Q: The target is protein/nucleic acid deglycase 3 from Mycoplasma: MKKIALYLNPGFEEIEAVTVCDVLKRAGILVDMVSTINQLEVKGSHNIVIRADKLWKDLNVNYYDGMVLPGGSGVTSLFDNQTLIDNILEFNKNNKLIASICAAPQVIGQTKLLDNKTITHYPNCNFNLSKANVVNQPYVVDSNFITGASAGSSMLFSLAIVEYLLGKEKKEEIYKSLVIFG

The starting minibinder is: SLNLSDEEILDLAPGLRRLMPEFRDSGEFPTDDAELSPEERRYVDLVRNGREFELMAFVNEVFGRAEALRQ

Computed backbone of the complex, before any changes:
């Protein structure tokens, strides 16, 4: 059974967080929403409050197959967070999935793990990413990293995570069930 | 782009680095708005109102220019 830690930090992008949670759960992936503050209710960048499943202080990386970091206006407040950096490095040490979307790849970039990787991100959100190979795509998979471009890419980014964890057939099943036009 | 001098950028970057942990740790800005410079207040307002595109442009310019000026 695959399990993902989805971080909810103050100012998280609600479309990105909820879409990842919803799509992954449709695929049978267990998802814990993890609050980065000392309370379970976390307010997103557009004032939608989501109740997380657990607090960050109770997170044990060993129970998860990967992490997801949403974007949003609060992402810039995470740039100097050494606890988050250490957490990301621990996921990477065990070759676990590290997925980030919109402005959030800038946070992952602080670890240098995205150096020489092919990634995408939100337009002009390139802080800490000068040594990455940036492409203009809705999502990119490189090694154990998946990056997504924006809130509008959330569906495809989430399906890329499903494919990474459960394979192409499951991704195609979920894609069809979502009735995506375009 | 910001209409700020190099000196203003160098002053602003540490101010933003002080404010970021406040929001990160609680989802609020405990520093009183009256104690914020106009540019610091602009940062806080962009975060509070979910103005992601403008916020990213603002933060990237401040930190990018500050880093370049230290070289």
């Amino acid at each position: 059974m695959k399990k993902i830690a989805l971080y909810l930090n103050p100012g998280f992008e609600e479309i990105e967080a909820v879409t990842v949670c919803d799509v992954l759960k449709r695929a049978g992936i267990l998802v814990d929403m993890v609050s980065t503050i000392n309370q379970l209710e976390v307010k997103g960048s557009h004032n939608i409050v989501i109740r997380a499943d657990k607090l960050w202080k109770d997170l044990n990386v060993n129970y998860y197959d990967g992490m997801v970091l949403p974007g949003g206006s609060g992402v810039t407040s995470l740039f100097d967070n050494q606890t988050l950096i250490d957490n990301i490095l621990e996921f990477n040490k065990n070759n676990k999935l590290i997925a980030s979307i919109c402005a959030a790849p800038q946070v992952i970039g602080q670890t240098k793990l995205l150096d020489n990787k092919t990634i995408t991100h939100y337009p002009n959100c390139n802080f800490n990413l000068s040594k990455a190979n940036v492409v203009n795509q809705p999502y990119v998979v490189d090694s154990n990293f998946i990056t997504g471009a924006s809130a509008g890419s959330s569906m495809l980014f989430s399906l890329a995570i499903v494919e990474y964890l459960l394979g192409k057939e499951k991704k195609e099943e979920i894609y069809k069930s979502l009735v995506i036009f375009g | 782009s910001l209409n700020l001098s190099d000196e203003e950028i160098l002053d602003l970057a540490p101010g933003l680095r002080r404010l970021m942990p406040e929001f990160r740790d609680s989802g609020e800005f405990p520093t009183d708005d009256a104690e914020l410079s106009p540019e610091e207040r602009r940062y806080v307002d962009l975060v509070r109102n979910g103005r992601e595109f403008e916020l990213m442009a603002f933060v990237n310019e401040v930190f990018g220019r500050a880093e370049a000026l230290r070289q």

A: All structures and outcomes here are computed, not measured.

Q: Does changing the binder's L to R at position 46, L to H at 55 and V to H at 59 improve it?

A: No, predicted binding is far poorer, with no reliable pose. In helix 3, L55 originally packs against target S73 and T76, and V59 against T76, while helix 2's L46 only grazes S73. Polar replacements may spoil this hydrophobic packing.

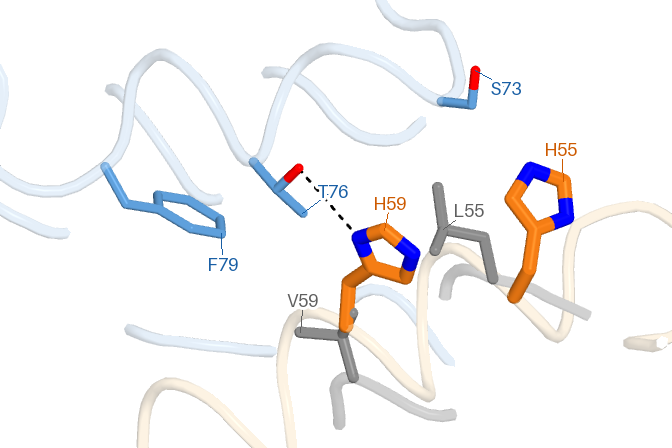
V to H at 59 and L to H at 55 near target S73, T76 and F79, with old side chains gray, new ones orange and target residues blue. Only one of the repeated predictions is pictured each time, with dashes for its possible hydrogen bonds; only those that persist from model to model count as bonds in the text.

Q: Are V to N at position 47 and L to S at 55 tolerated?

A: No, predicted affinity falls, and the pose is uncertain. V47 in helix 2 originally hydrogen-bonds to target S73 through its backbone. Asparagine could do that too, so lost hydrophobic packing seems the likelier cause.

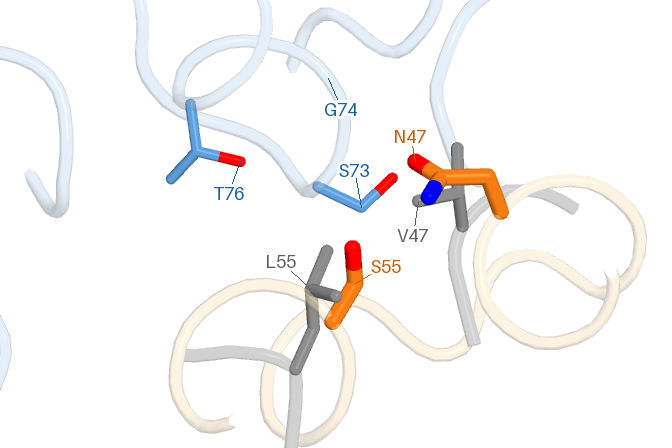
L to S at 55 and V to N at 47 near target S73, G74 and T76.

Q: What do M to R at position 20 and R to Y at 24 do?

A: They greatly weaken predicted binding, leaving no dependable pose. In the starting helix 1, M20 rests on target T76 and S77, and R24 on S77, L78 and N81. Either a long cation at 20 or a rigid ring at 24 might fit poorly.

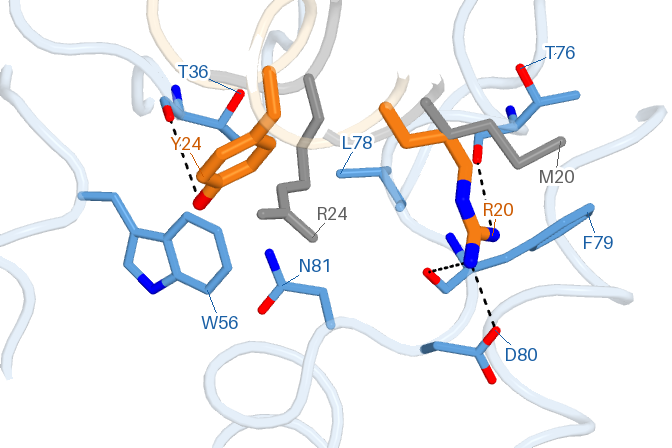
R to Y at 24 and M to R at 20 near target T76, L78, D80 and N81.

Q: How do S to T at position 26 and E to M at 52 rate?

A: They help in the prediction, and both carry forward. Helix 1's position 26 still just brushes target P10 and I37. In helix 3, E52's hydrogen bond to the target S73 backbone gives way to M52 packing against G72, A103 and Y122, while binder V59 gains target F127. This recess may prefer an uncharged side chain.

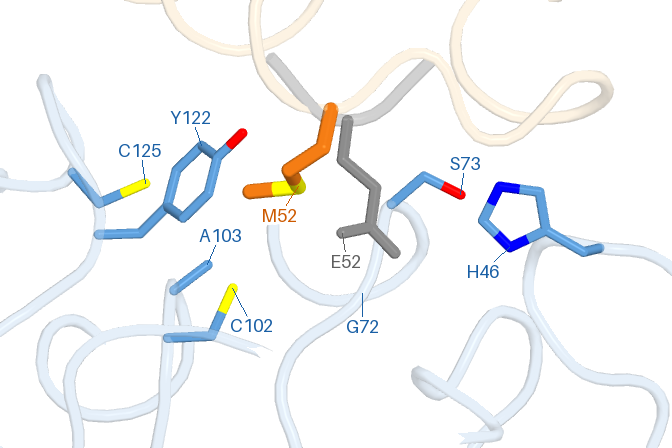
E to M at 52 near target G72, S73, A103 and Y122.

Q: Should M to Y at position 52 with N to G at 60 be avoided?

A: Yes, predicted binding drops. Y52 reaches target E13, S73 and C102 but leaves A103. G60 loses the asparagine's hydrogen bond to the target N124 backbone and most of its packing on F127. Glycine may also loosen helix 3.

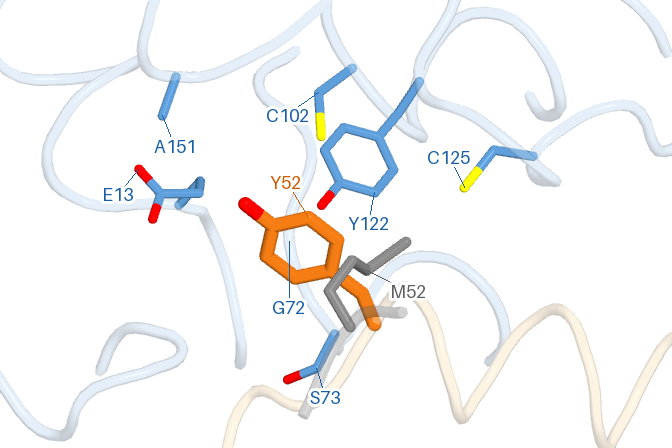
M to Y at 52 near target E13, G72, C102 and Y122.

Q: Do P to A at position 14 and L to Y at 46 beat the best design so far?

A: Yes, this variant is predicted to bind better, and both are kept. Position 14 has no lasting target contact either way, and 46 still only grazes target S73. Binder M56 gains packing on target N124, but the contacts explain little. Alanine may steady helix 1.

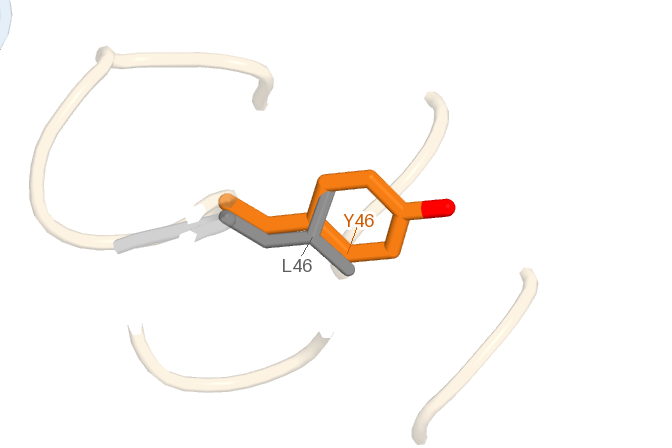
L to Y at 46, with no target residue close enough to draw.

Q: Are F to L at position 23 and M to Y at 52 tolerated?

A: No, predicted affinity falls sharply. In helix 1, F23 covers target P10, G11, G74 and S77, whereas L23 misses both glycines. A flat ring plausibly suits their exposed backbone better. Y52 again trades away target A103 for other neighbours.

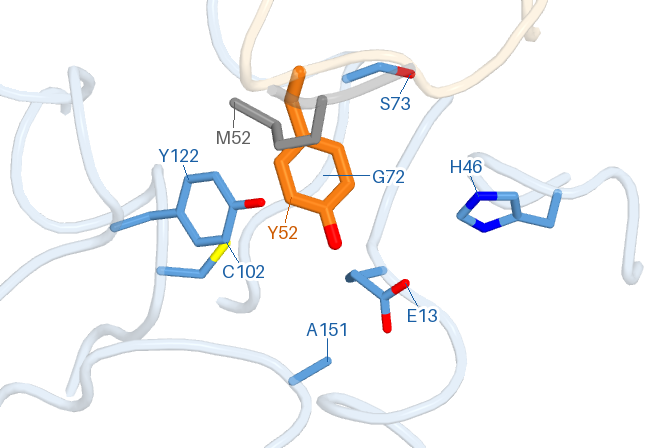
M to Y at 52 near target E13, H46, G72 and Y122.

Q: What about R to L at position 17, D to L at 25 and A to L at 57?

A: They weaken predicted binding considerably. Helix 1 loses R17's salt bridge to target D80, a likely cause, and L17 finds no steady partner. Positions 25 and 57 remain marginal, skimming target I37 and N124 respectively.

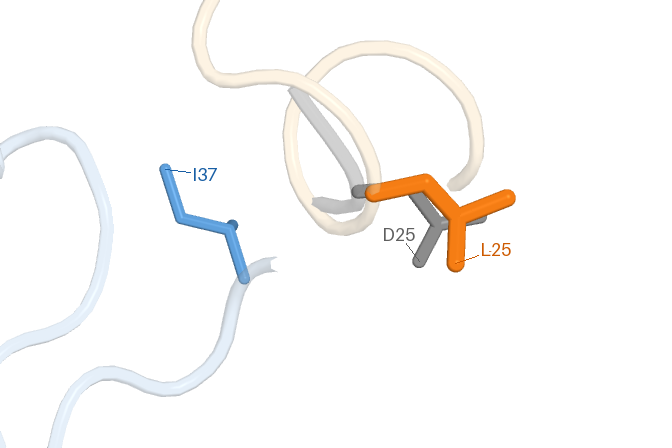
D to L at 25 near target I37.

Q: Do M to S at position 20 and F to V at 53 help or hurt?

A: They hurt predicted binding. Position 20 shifts from target T76 to S77. In helix 3, F53 lies against target Y122 and P123, while V53 scarcely reaches Y122, suggesting that the aromatic ring matters.

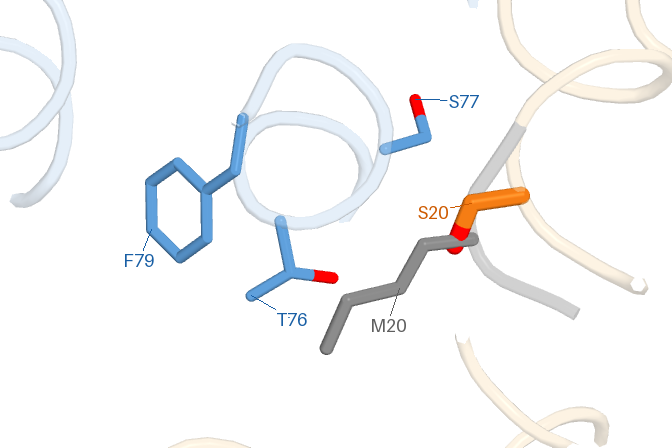
M to S at 20 near target T76, S77 and F79.

Q: Should G to D at position 50 with M to T at 52 be avoided?

A: Yes, predicted binding declines. The backbone of loop residue G50 hydrogen-bonds to target S45 and H46. D50 bonds to H46 and S73 instead, but brings negative charge near target E13. T52 bonds to the S73 backbone yet leaves G72 and A103. Repulsion and lost packing may outweigh the new bonds.

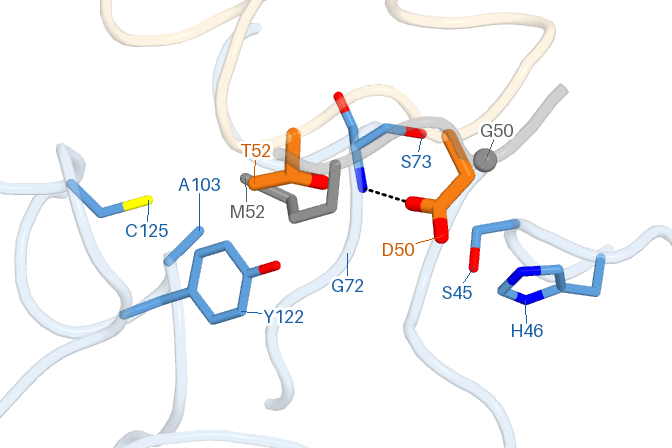
M to T at 52 and G to D at 50 near target S45, H46, S73 and Y122.

Q: Do R to Q at position 17 and F to L at 23 make a better binder?

A: No, it is predicted to be much poorer, without a trustworthy pose. Neutral glutamine cannot reproduce the salt bridge to target D80, and leucine lacks the ring that covers target G11 and G74. Either could be responsible.

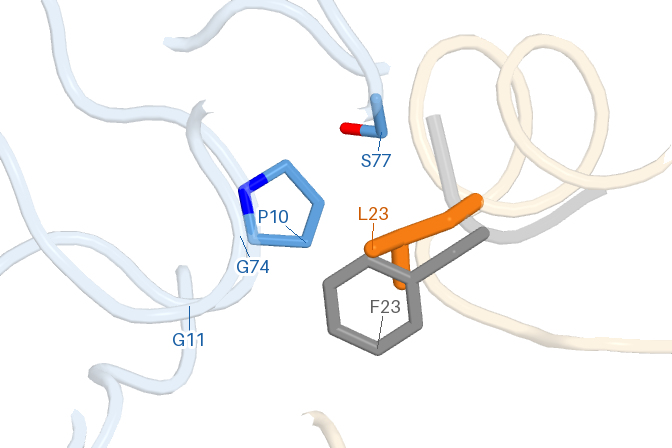
F to L at 23 near target P10, G11, G74 and S77.

Q: Are D to Y at position 25, Y to W at 46 and A to F at 57 tolerated?

A: No, predicted affinity plummets, and no clear pose emerges. The replaced residues only skim target I37, S73 and N124 respectively, so lost contacts hardly explain it. Larger rings might crowd the interface or the binder's fold.

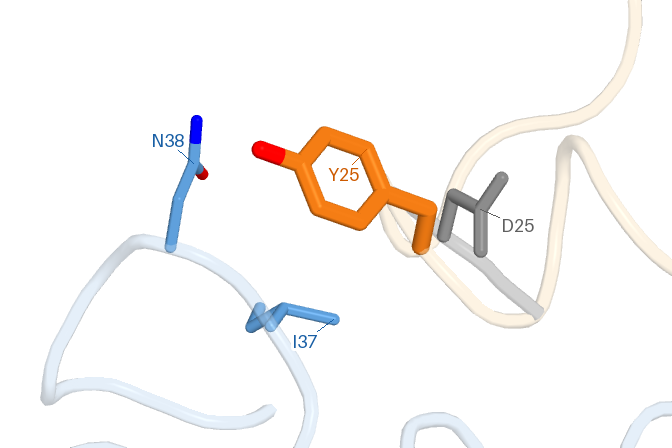
D to Y at 25 near target I37 and N38.

Q: What do D to P at position 25 and Y to M at 43 do?

A: They severely weaken predicted binding and leave the pose unresolved. Proline could distort helix 1 near target I37. Methionine removes both the hydrogen bond from helix 2's Y43 to target T76 and a ring that may support the fold.

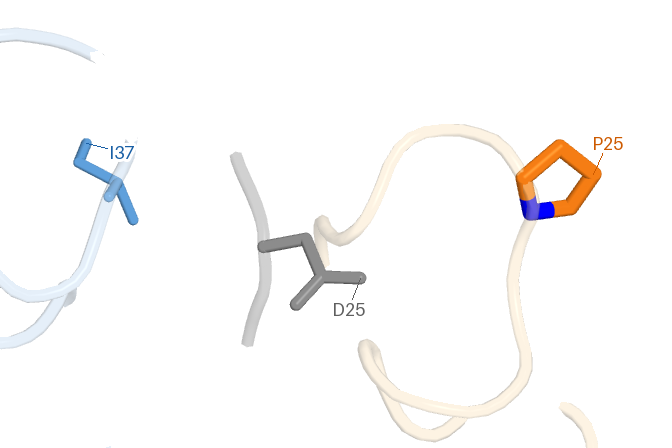
D to P at 25 near target I37, with the variant laid onto the earlier design's pose.

Q: How do M to D at position 20, P to A at 21 and Y to F at 43 rate?

A: They help predicted binding, and all carry forward. D20 hydrogen-bonds to target T76 and packs on T76 and S77, perhaps replacing the bond that F43 cannot make. A21 loses proline's faint contact with S77. Binder R17 gains bonds to the target backbone at T76 and F79, and binder E28 forms a salt bridge with target K43, although F23 and F53 lose some packing. No single substitution can be credited.

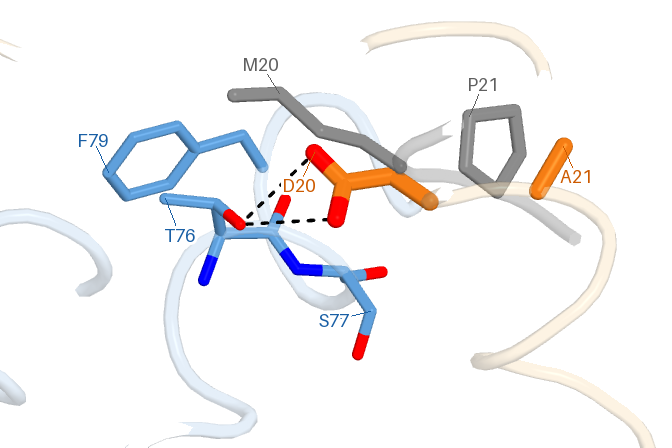
M to D at 20 and P to A at 21 near target T76, S77 and F79.

Q: Should G to Q at position 50 with M to I at 56 be avoided?

A: Yes, predicted binding drops steeply, with no convincing pose. Glycine may allow the loop shape that meets target S45 and H46. Branched isoleucine may be unable to copy M56's reach from helix 3 to target N124, C125 and F127.

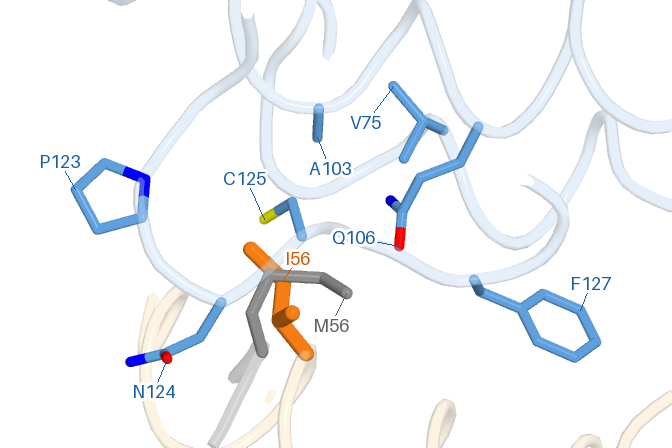
M to I at 56 near target N124, C125 and F127.

Q: Which design is best overall?

A: The variant with A14, D20, A21, T26, F43, Y46 and M52, confidently posed and predicted to bind far better than the start: SLNLSDEEILDLAAGLRRLDAEFRDTGEFPTDDAELSPEERRFVDYVRNGRMFELMAFVNEVFGRAEALRQ

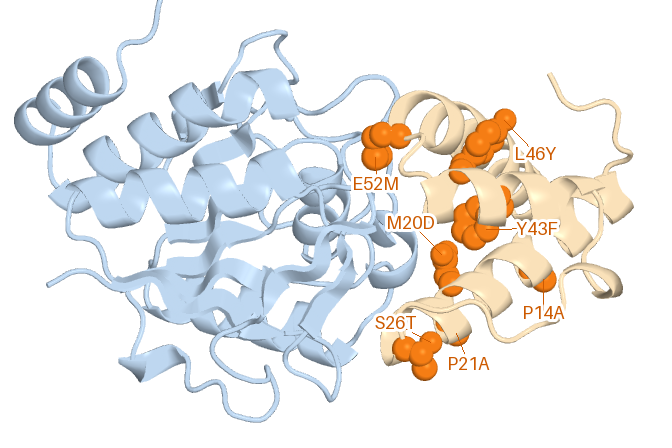
The final complex, with the target pale blue, the binder pale orange and side chains that differ from the start as orange spheres.

Q: What does this target want from a binder?

A: The predictions favor a positive side chain at binder position 17 for target D80, an aromatic ring at 23 over P10 and G11, and a short hydrogen-bond acceptor at 20 for T76, alongside phenylalanine at 43. They also favor glycine at 50 beside target S45 and H46, flexible methionines at 52 and 56, and hydrophobic F53, L55 and F63, which together cover target S73 and the Y122 to F127 loop.

They disfavor polar replacements at 55, tyrosine or threonine at 52, negative charge near target E13, and bulky residues or proline at 25. Because substitutions always come in groups, each preference remains an inference.